# Substitutions in a minibinder against arylacetamide deacetylase-like 3

The target was arylacetamide deacetylase-like 3 from Episquamata.

Target sequence: YRLSPEHPFPTQWEDCLTATVHFMKHAEEHGVDPSQIVIGGDSAGGNFATVITQELLRRPGLPKLRGQVLIYPGVQALDFNLPSYQQNAAIPILFQESVVFYGLKFLLRDSSLTNDILRGSHVPDEFRQKYEKWLSVDNIPEQFKRRGYQRRPLGPYKAEVHHQVPDLLTASFSSLLVEDELLRRFPETFIASCEYDVLRDDSLLYKKRLEDNGVKVRWFHATQGFHGIINLCYMNIVRFPDGVEILEKASEFIRDL

Starting binder sequence: METKKFKFIVNDEDVADELAELILDVLEESKSIDYILKAEYDDDSNDTKIEFELPYEGDEEQEDEARSVLASILEDIIDTIIEEAEKNQ

The predicted pose of the binder on its target:
Amino acid sequence: YRLSPEHPFPTQWEDCLTATVHFMKHAEEHGVDPSQIVIGGDSAGGNFATVITQELLRRPGLPKLRGQVLIYPGVQALDFNLPSYQQNAAIPILFQESVVFYGLKFLLRDSSLTNDILRGSHVPDEFRQKYEKWLSVDNIPEQFKRRGYQRRPLGPYKAEVHHQVPDLLTASFSSLLVEDELLRRFPETFIASCEYDVLRDDSLLYKKRLEDNGVKVRWFHATQGFHGIINLCYMNIVRFPDGVEILEKASEFIRDL
Amino acid sequence: METKKFKFIVNDEDVADELAELILDVLEESKSIDYILKAEYDDDSNDTKIEFELPYEGDEEQEDEARSVLASILEDIIDTIIEEAEKNQ
């Protein structure tokens, strides 16, 4: 029962999940094999796809997803100082502060919190210590850290910020935090990452978590790519080969399932 | 010193010339960076393949400048894409 929604997340997520469940239950009525359903998305859509995958596994009696396709997904909102965030902070289309600003607008939270969240002031020390194992830059391959990475100091913890954005520290928003037991049950996954993207290292961390839990991951890294590149491959005037290749590699993954 | 290559394709000779000039202006403003800029037009497809190379490994100052140059070039490409999309409305 929703009497007075103050937090539309997870309400928007629940609506997407409801539609997904309805489609899966009625797939044969539409000529769709329910055992061959793949979920996917890019950017925020990639986040929704893997969060929905997580929830479907928690619910008994649903068809199992055959795979997931995650194109530069956002998977954590705890640490905005990973090497890719530092290296690509000023790269168009997705600036570092835009990740936090639009995330807050999506959750219908006060966007004035953006700078505090960028500094990590929303994360209690014990929480940061608990998830260090998955967020540590030690989980990122060395070739992605060569370009002058230096860990920048965190801002002070601010309880008033933390209490306004509790969703950011949950697996329902930060899918990187899903426990090992559930993650082992995730379907075969395709991940695309772009070199010039603040979200590059989110993908690298998620890839490692999935692989450490025995999930088969096919990974494509677009070495000349940037966030949003697949949207530009529809343009007749300017084309980026790496954007086309992301889509070709995703299609190959789906065909090979 | 290592370099990174960036490639993209422009399907309009006038737009390709404009972009090449914008990219060259950015590269020349950064006088401490060695660069390569190539453009190859194919009359059959009307495609121009634009490729540039930047030093992306080196001392901290060169890497910072190359990163700034790349950001400026990408901004010019995106602005051109938006501008051309508006003309075709």
């Amino acid at each position: 029962y929703r009497l007075s929604p103050e937090h539309p997340f997870p309400t928007q997520w629940e609506d997407c999940l409801t539609a997904t469940v309805h489609f899966m239950k009625h797939a044969e009525e539409h000529g769709v094999d329910p055992s061959q359903i793949v979920i996917g998305g890019d950017s925020a859509g990639g986040n929704f796809a893997t969060v929905i995958t997580q929830e479907l596994l928690r619910r008994p009696g649903l068809p199992k997803l055959r795979g997931q396709v995650l194109i530069y997904p956002g998977v954590q909102a705890l640490d905005f100082n990973l090497p890719s965030y530092q290296q690509n902070a000023a790269i168009p289309i997705l600036f570092q502060e835009s990740v936090v600003f639009y995330g807050l607008k999506f959750l219908l939270r006060d966007s004035s919190l953006t700078n505090d969240i960028l500094r990590g002031s929303h994360v209690p020390d014990e929480f940061r210590q608990k998830y260090e194992k998955w967020l540590s830059v030690d989980n990122i391959p060395e070739q992605f850290k060569r370009r002058g990475y230096q860990r920048r100091p965190l801002g002070p913890y601010k309880a008033e910020v933390h209490h306004q954005v509790p969703d950011l520290l949950t697996a329902s928003f930060s899918s990187l935090l899903v426990e090992d037991e559930l993650l082992r049950r995730f379907p075969e996954t395709f991940i695309a990452s772009c070199e010039y993207d603040v979200l590059r290292d989110d993908s690298l961390l998620y890839k490692k978590r999935l692989e450490d839990n025995g999930v088969k991951v096919r990974w494509f890294h677009a070495t000349q790519g940037f966030h949003g590149i697949i949207n530009l491959c529809y343009m007749n005037i300017v084309r980026f080969p790496d954007g086309v290749e992301i889509l070709e590699k995703a299609s190959e993954f789906i065909r090979d399932l | 010193m290592e370099t990174k290559k960036f490639k993209f394709i422009v399907n309009d000779e006038d737009v390709a010339d404009e972009l090449a000039e914008l990219i060259l202006d950015v590269l020349e403003e950064s006088k401490s960076i060695d660069y390569i800029l190539k453009a190859e037009y194919d009359d059959d497809s009307n495609d121009t393949k634009i490729e540039f190379e930047l030093p992306y490994e080196g001392d901290e100052e060169q890497e910072d400048e190359a990163r700034s140059v790349l950001a400026s070039i990408l901004e010019d490409i995106i602005d051109t894409i938006i501008e051309e999309a508006e003309k075709n409305q």

All structures here were computed rather than measured, so every effect on binding is a prediction.

## Trial 1: N11->S/I78->T/I81->F

With N11->S/I78->T/I81->F, the binder was predicted to hold the target far less firmly than the starting design, which remained the baseline. Originally, loop residue N11 made a backbone hydrogen bond with target I237, while in helix 2, I78 rested on target P92 and I93, and I81 on target V238. The variant could not be placed reliably. Polar threonine or bulky phenylalanine may have suited these nonpolar sites poorly.

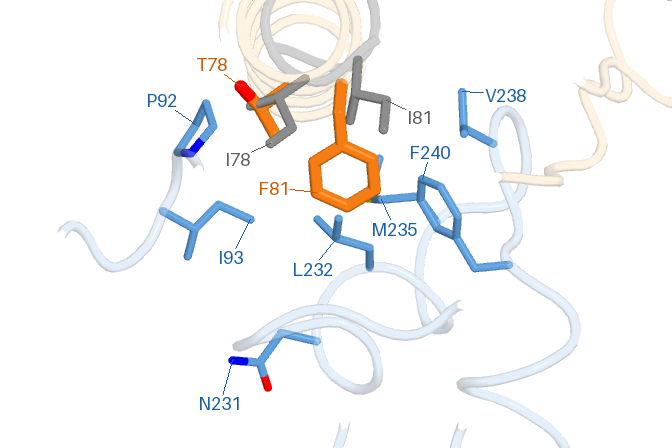
I81->F and I78->T near target P92, I93 and V238, with old side chains gray, new ones orange and target residues blue. Only one of the repeated predictions is pictured each time, with dashes for its possible hydrogen bonds; the discussion ignores those that don't recur across predictions.

## Trial 2: F8->E/V10->M/L74->A

Against the baseline, F8->E/V10->M/L74->A was predicted to leave a much poorer binder. In strand 1, F8 had met target F240 and V10 target V238, while L74 in helix 2 had covered target P92 and F226. No dependable binding mode emerged, plausibly because a carboxylate and a methyl group could not replace two large hydrophobic side chains.

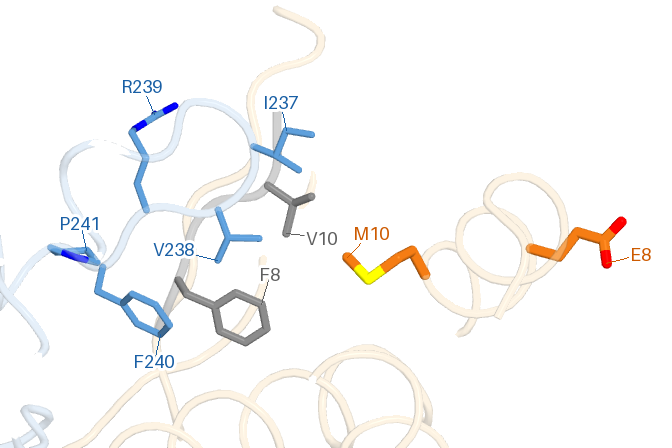
F8->E and V10->M near target V238 and F240, with the variant superimposed on the earlier pose.

## Trial 3: I9->Y/E63->N/E75->T

Modelled binding after I9->Y/E63->N/E75->T moved upward, and this variant became the baseline. Y9 kept isoleucine's backbone hydrogen bond and packing with target R239 and also reached target P241. Aromatic rings pack well against proline, which may have helped. N63 and T75 only grazed the target, although removing their negative charges could also have mattered. Binder N11 added contacts with target N236 and I237, while binder V10, V15 and I77 lost packing.

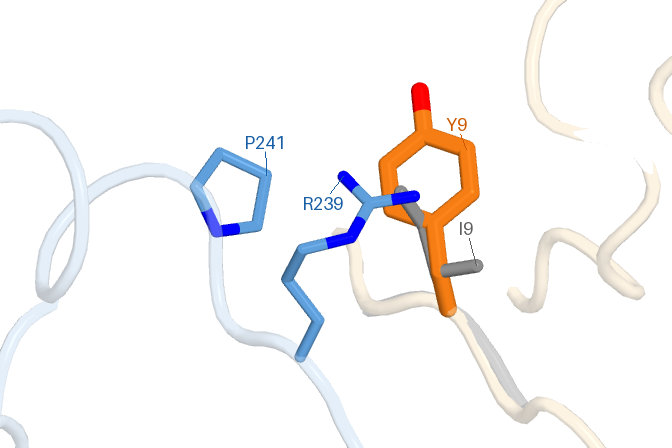
I9->Y beside target R239 and P241.

## Trial 4: S45->M/I82->L

With S45->M/I82->L, the modelled binder held the target about as firmly, and the baseline stood. Before and after, loop position 45 only brushed target R239, as helix position 82 did target M235. Both apparently sat too near the rim for these changes to matter.

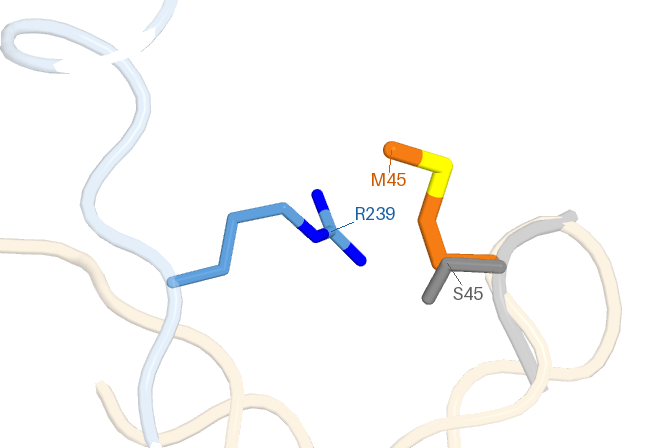
S45->M beside target R239.

## Trial 5: K4->I/N11->D/E57->S

K4->I/N11->D/E57->S left predicted binding essentially unchanged and was not retained. In strand 1, I4 settled against target Y196, which lysine had scarcely reached. D11 kept the contacts with target I237 but lost a hydrogen bond to the target N236 backbone. S57 released target R146, which binder E2 engaged in a salt bridge, and binder F6 replaced L74 on target F226. Gains and losses may have cancelled.

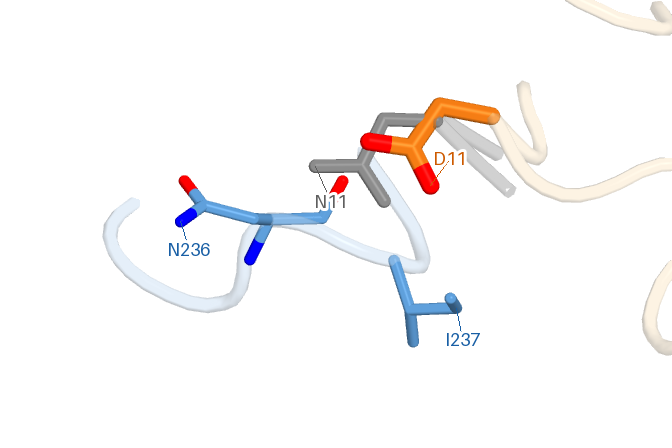
N11->D beside target N236 and I237.

## Trial 6: N11->E/R67->Q/L74->R

After N11->E/R67->Q/L74->R, computed binding moved downward from the baseline. E11 lost asparagine's hydrogen bonds, and Q67 in helix 2 lost arginine's bonds to the target backbone at Q87 and R147. R74 reached target Y196 and the Q224 backbone but abandoned target I91 and P92. Placing a charge in that nonpolar site was a plausible cost, though it was not tested alone.

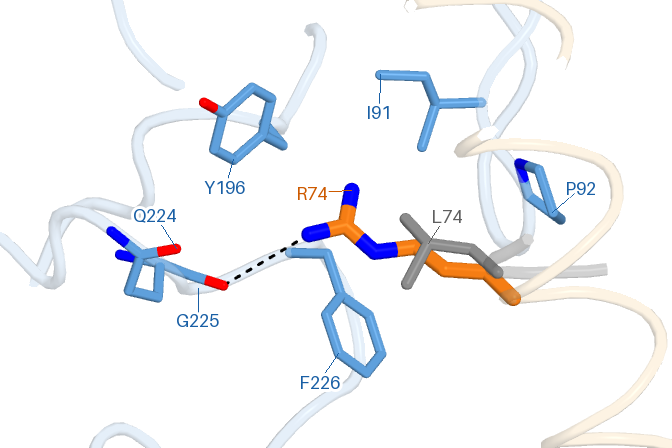
L74->R among target I91, P92, Y196, Q224 and F226.

## Trial 7: F8->S/V15->I/I81->L

With F8->S/V15->I/I81->L, the binder's predicted hold was far weaker than the baseline's. F8 had lain against target V238 and F240, and I81 against target M235 and V238, whereas V15 in helix 1 was peripheral. The variant's placement was uncertain. Exchanging the ring for a small polar serine was a likely cause, although leucine's different branching could have contributed.

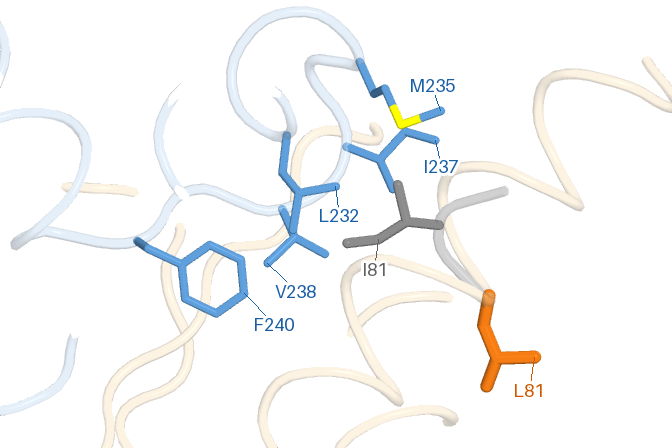
I81->L near target M235, V238 and F240, with the variant overlaid on the earlier pose.

## Trial 8: Y9->F/L19->E/N63->H

Against the baseline, Y9->F/L19->E/N63->H was predicted to give a much poorer binder, with no reliable docking geometry. The old contacts explained little: Y9, on target R239 and P241, lost only a hydroxyl, and L19 and N63 had hardly met the target. Glutamate in helix 1 may instead have disturbed the binder's own hydrophobic core.

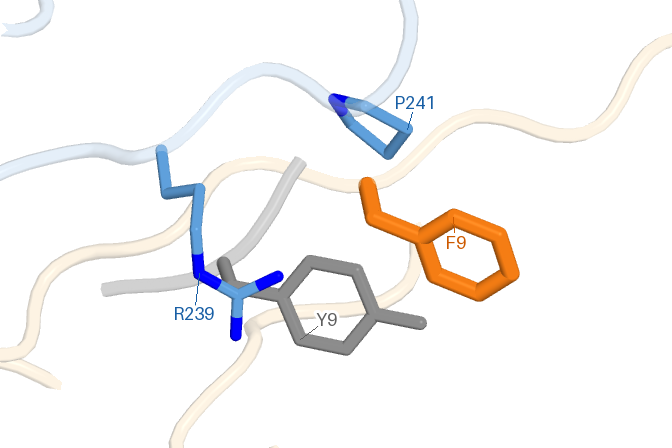
Y9->F beside target R239 and P241, with the variant superimposed on the earlier pose.

## Trial 9: D47->Y/L70->M/I82->L

Modelled binding after D47->Y/L70->M/I82->L moved neither up nor down appreciably, so the baseline was kept. Y47 in strand 3 gave up aspartate's salt bridge with target R239, and M70 in helix 2 retained target Y196 but lost target I91. New packing may have compensated, as L82 met target M235, and binder I77 and I81 met target F240.

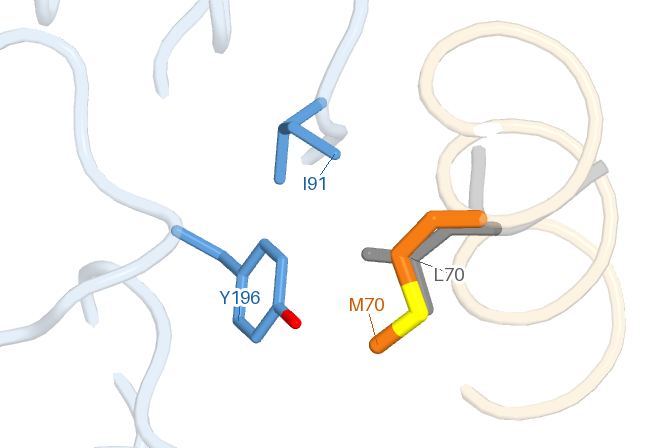
L70->M beside target I91 and Y196.

## Trial 10: T3->I/K4->I/N11->E

With T3->I/K4->I/N11->E, the binder was predicted to hold the target more firmly, and all three substitutions entered the baseline. I4 again lay against target Y196, its neighbour I3 made no lasting contact, and E11 surrendered the hydrogen bonds to target N236 and I237. Binder E2 gained packing with target R146, as did binder F6 with target F226, while binder Y56 bonded to the target R147 backbone. These gains probably outweighed the losses, but K4->I had also appeared in a neutral combination and could not take sole credit.

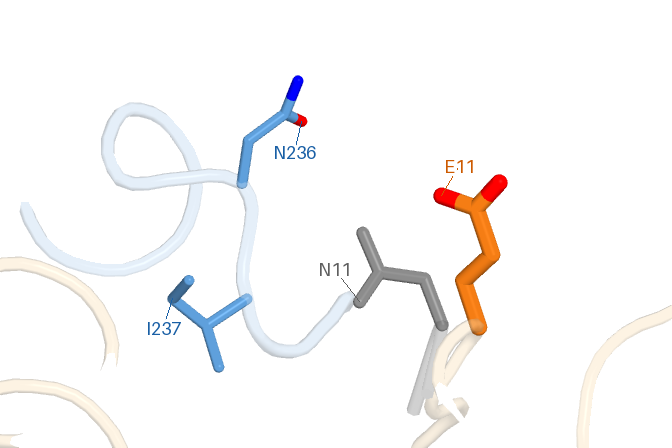
N11->E beside target N236 and I237.

## Trial 11: E2->Y/F6->L/V15->P

Against the new baseline, E2->Y/F6->L/V15->P was expected to leave a poorer binder. F6 in strand 1 had spanned target Y196, Q224, F226 and F240, whereas leucine made only glancing contacts. Near the N terminus, Y2 traded a salt bridge with target R146 for packing against target R147. The binder shifted, and its P15 and E11 engaged target I237, apparently too little to offset the losses or any helix strain from proline.

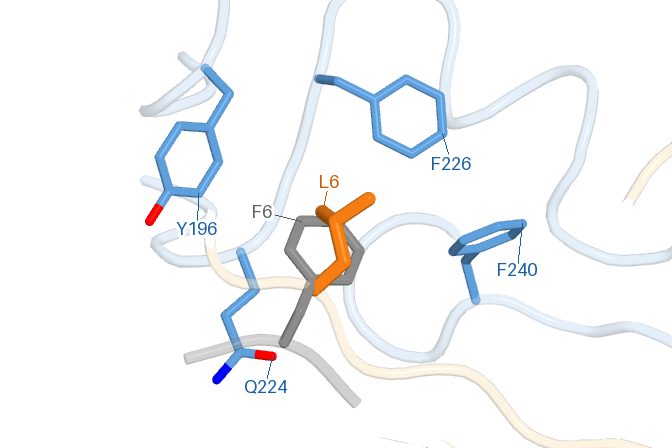
F6->L among target Y196, Q224, F226 and F240.

## Trial 12: F6->I/E60->R/L74->K

After F6->I/E60->R/L74->K, predicted binding fell far below the baseline. I6 retained only target F226, and K74 exchanged target I91, P92 and F226 for I93. Position 60 in helix 2 went from marginal contact to no steady contact. The binder moved, and its K7 lost a backbone hydrogen bond to target Q224. Weakening two hydrophobic anchors together probably unseated it.

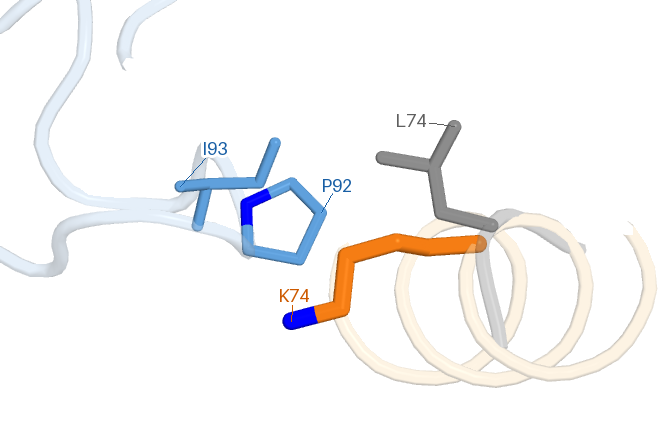
L74->K near target P92 and I93, with the old binder overlaid on the new pose.

## Trial 13: Y56->M/A71->G/L74->R

With Y56->M/A71->G/L74->R, the modelled binder held the target far less firmly than the baseline. Loop residue M56 lost tyrosine's hydrogen bond and packing with target R147, and G71 lost alanine's contact with target A90. R74 bonded to the target Y196 backbone in place of leucine's packing, while binder I77 and I78 also lost contacts. Helix 2 seemed less well seated, perhaps further loosened by glycine.

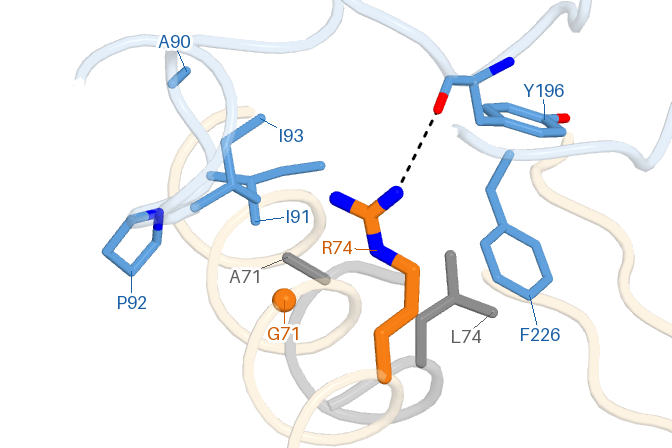
L74->R and A71->G near target A90, P92, Y196 and F226.

## Trial 14: D47->E/L70->F

Against the baseline, D47->E/L70->F was predicted to give a better binder, and both substitutions were kept. E47 preserved the salt bridge with target R239, and F70 the packing with target I91 and Y196. Binder K5 gained a backbone hydrogen bond to target Y196, although binder F6 left that residue and binder I81 left target L232. The longer acid, the broader ring or both may have improved the fit.

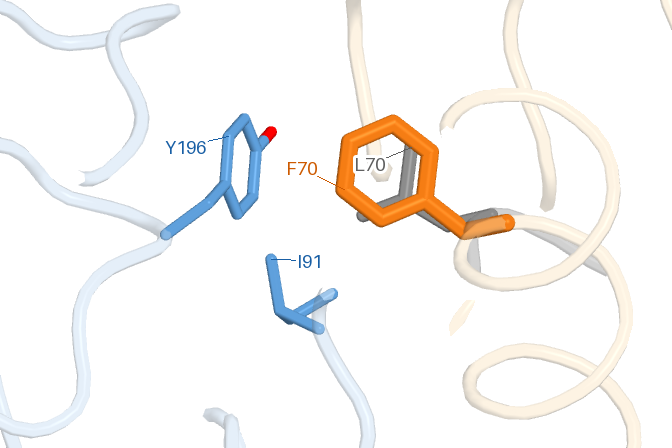
L70->F beside target I91 and Y196.

## The resulting design and what the target favored

The best design came from trial 14 and was predicted to bind far better than the start. It carried T3->I/K4->I/I9->Y/N11->E/D47->E/E63->N/L70->F/E75->T.

Final binder sequence: MEIIKFKFYVEDEDVADELAELILDVLEESKSIDYILKAEYDDDSNETKIEFELPYEGDEEQNDEARSVFASILTDIIDTIIEEAEKNQ

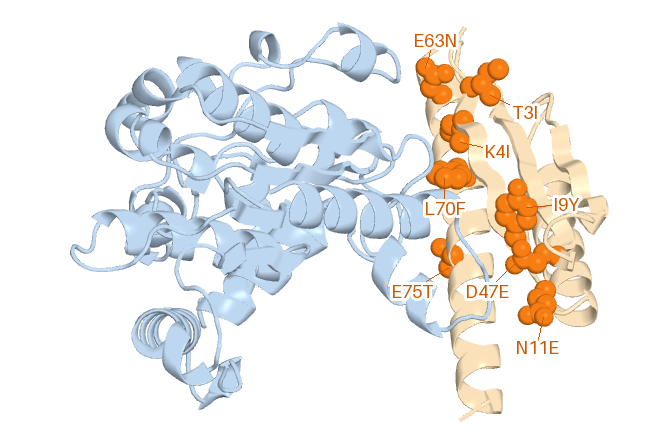
The whole final complex, with the target pale blue, the binder pale orange and side chains that differ from the start as orange spheres.

The predictions favored a binder that covered a largely nonpolar surface with strand 1 and helix 2. The strand offered backbone hydrogen bonds from positions 5, 7 and 9, isoleucine at 4 against target Y196, aromatic rings at 6 and 8 around target F240, and tyrosine at 9 against target P241. The helix did best with phenylalanine at 70, alanine at 71, leucine at 74 and isoleucines at 77, 78 and 81, facing target A90 to I93, Y196, F226 and the patch from L232 to F240. Around this core, binder E2, Y56 and E47 met target R146, R147 and R239, respectively. The salt bridge from position 47 and the hydrogen bonds from position 11 appeared expendable when contacts grew elsewhere.

The predictions disfavored removing the rings at binder positions 6 or 8, shrinking or charging 74, and replacing isoleucine at 81. Because substitutions always came in groups, these preferences remained inferences, with the most repeated support for keeping leucine at 74.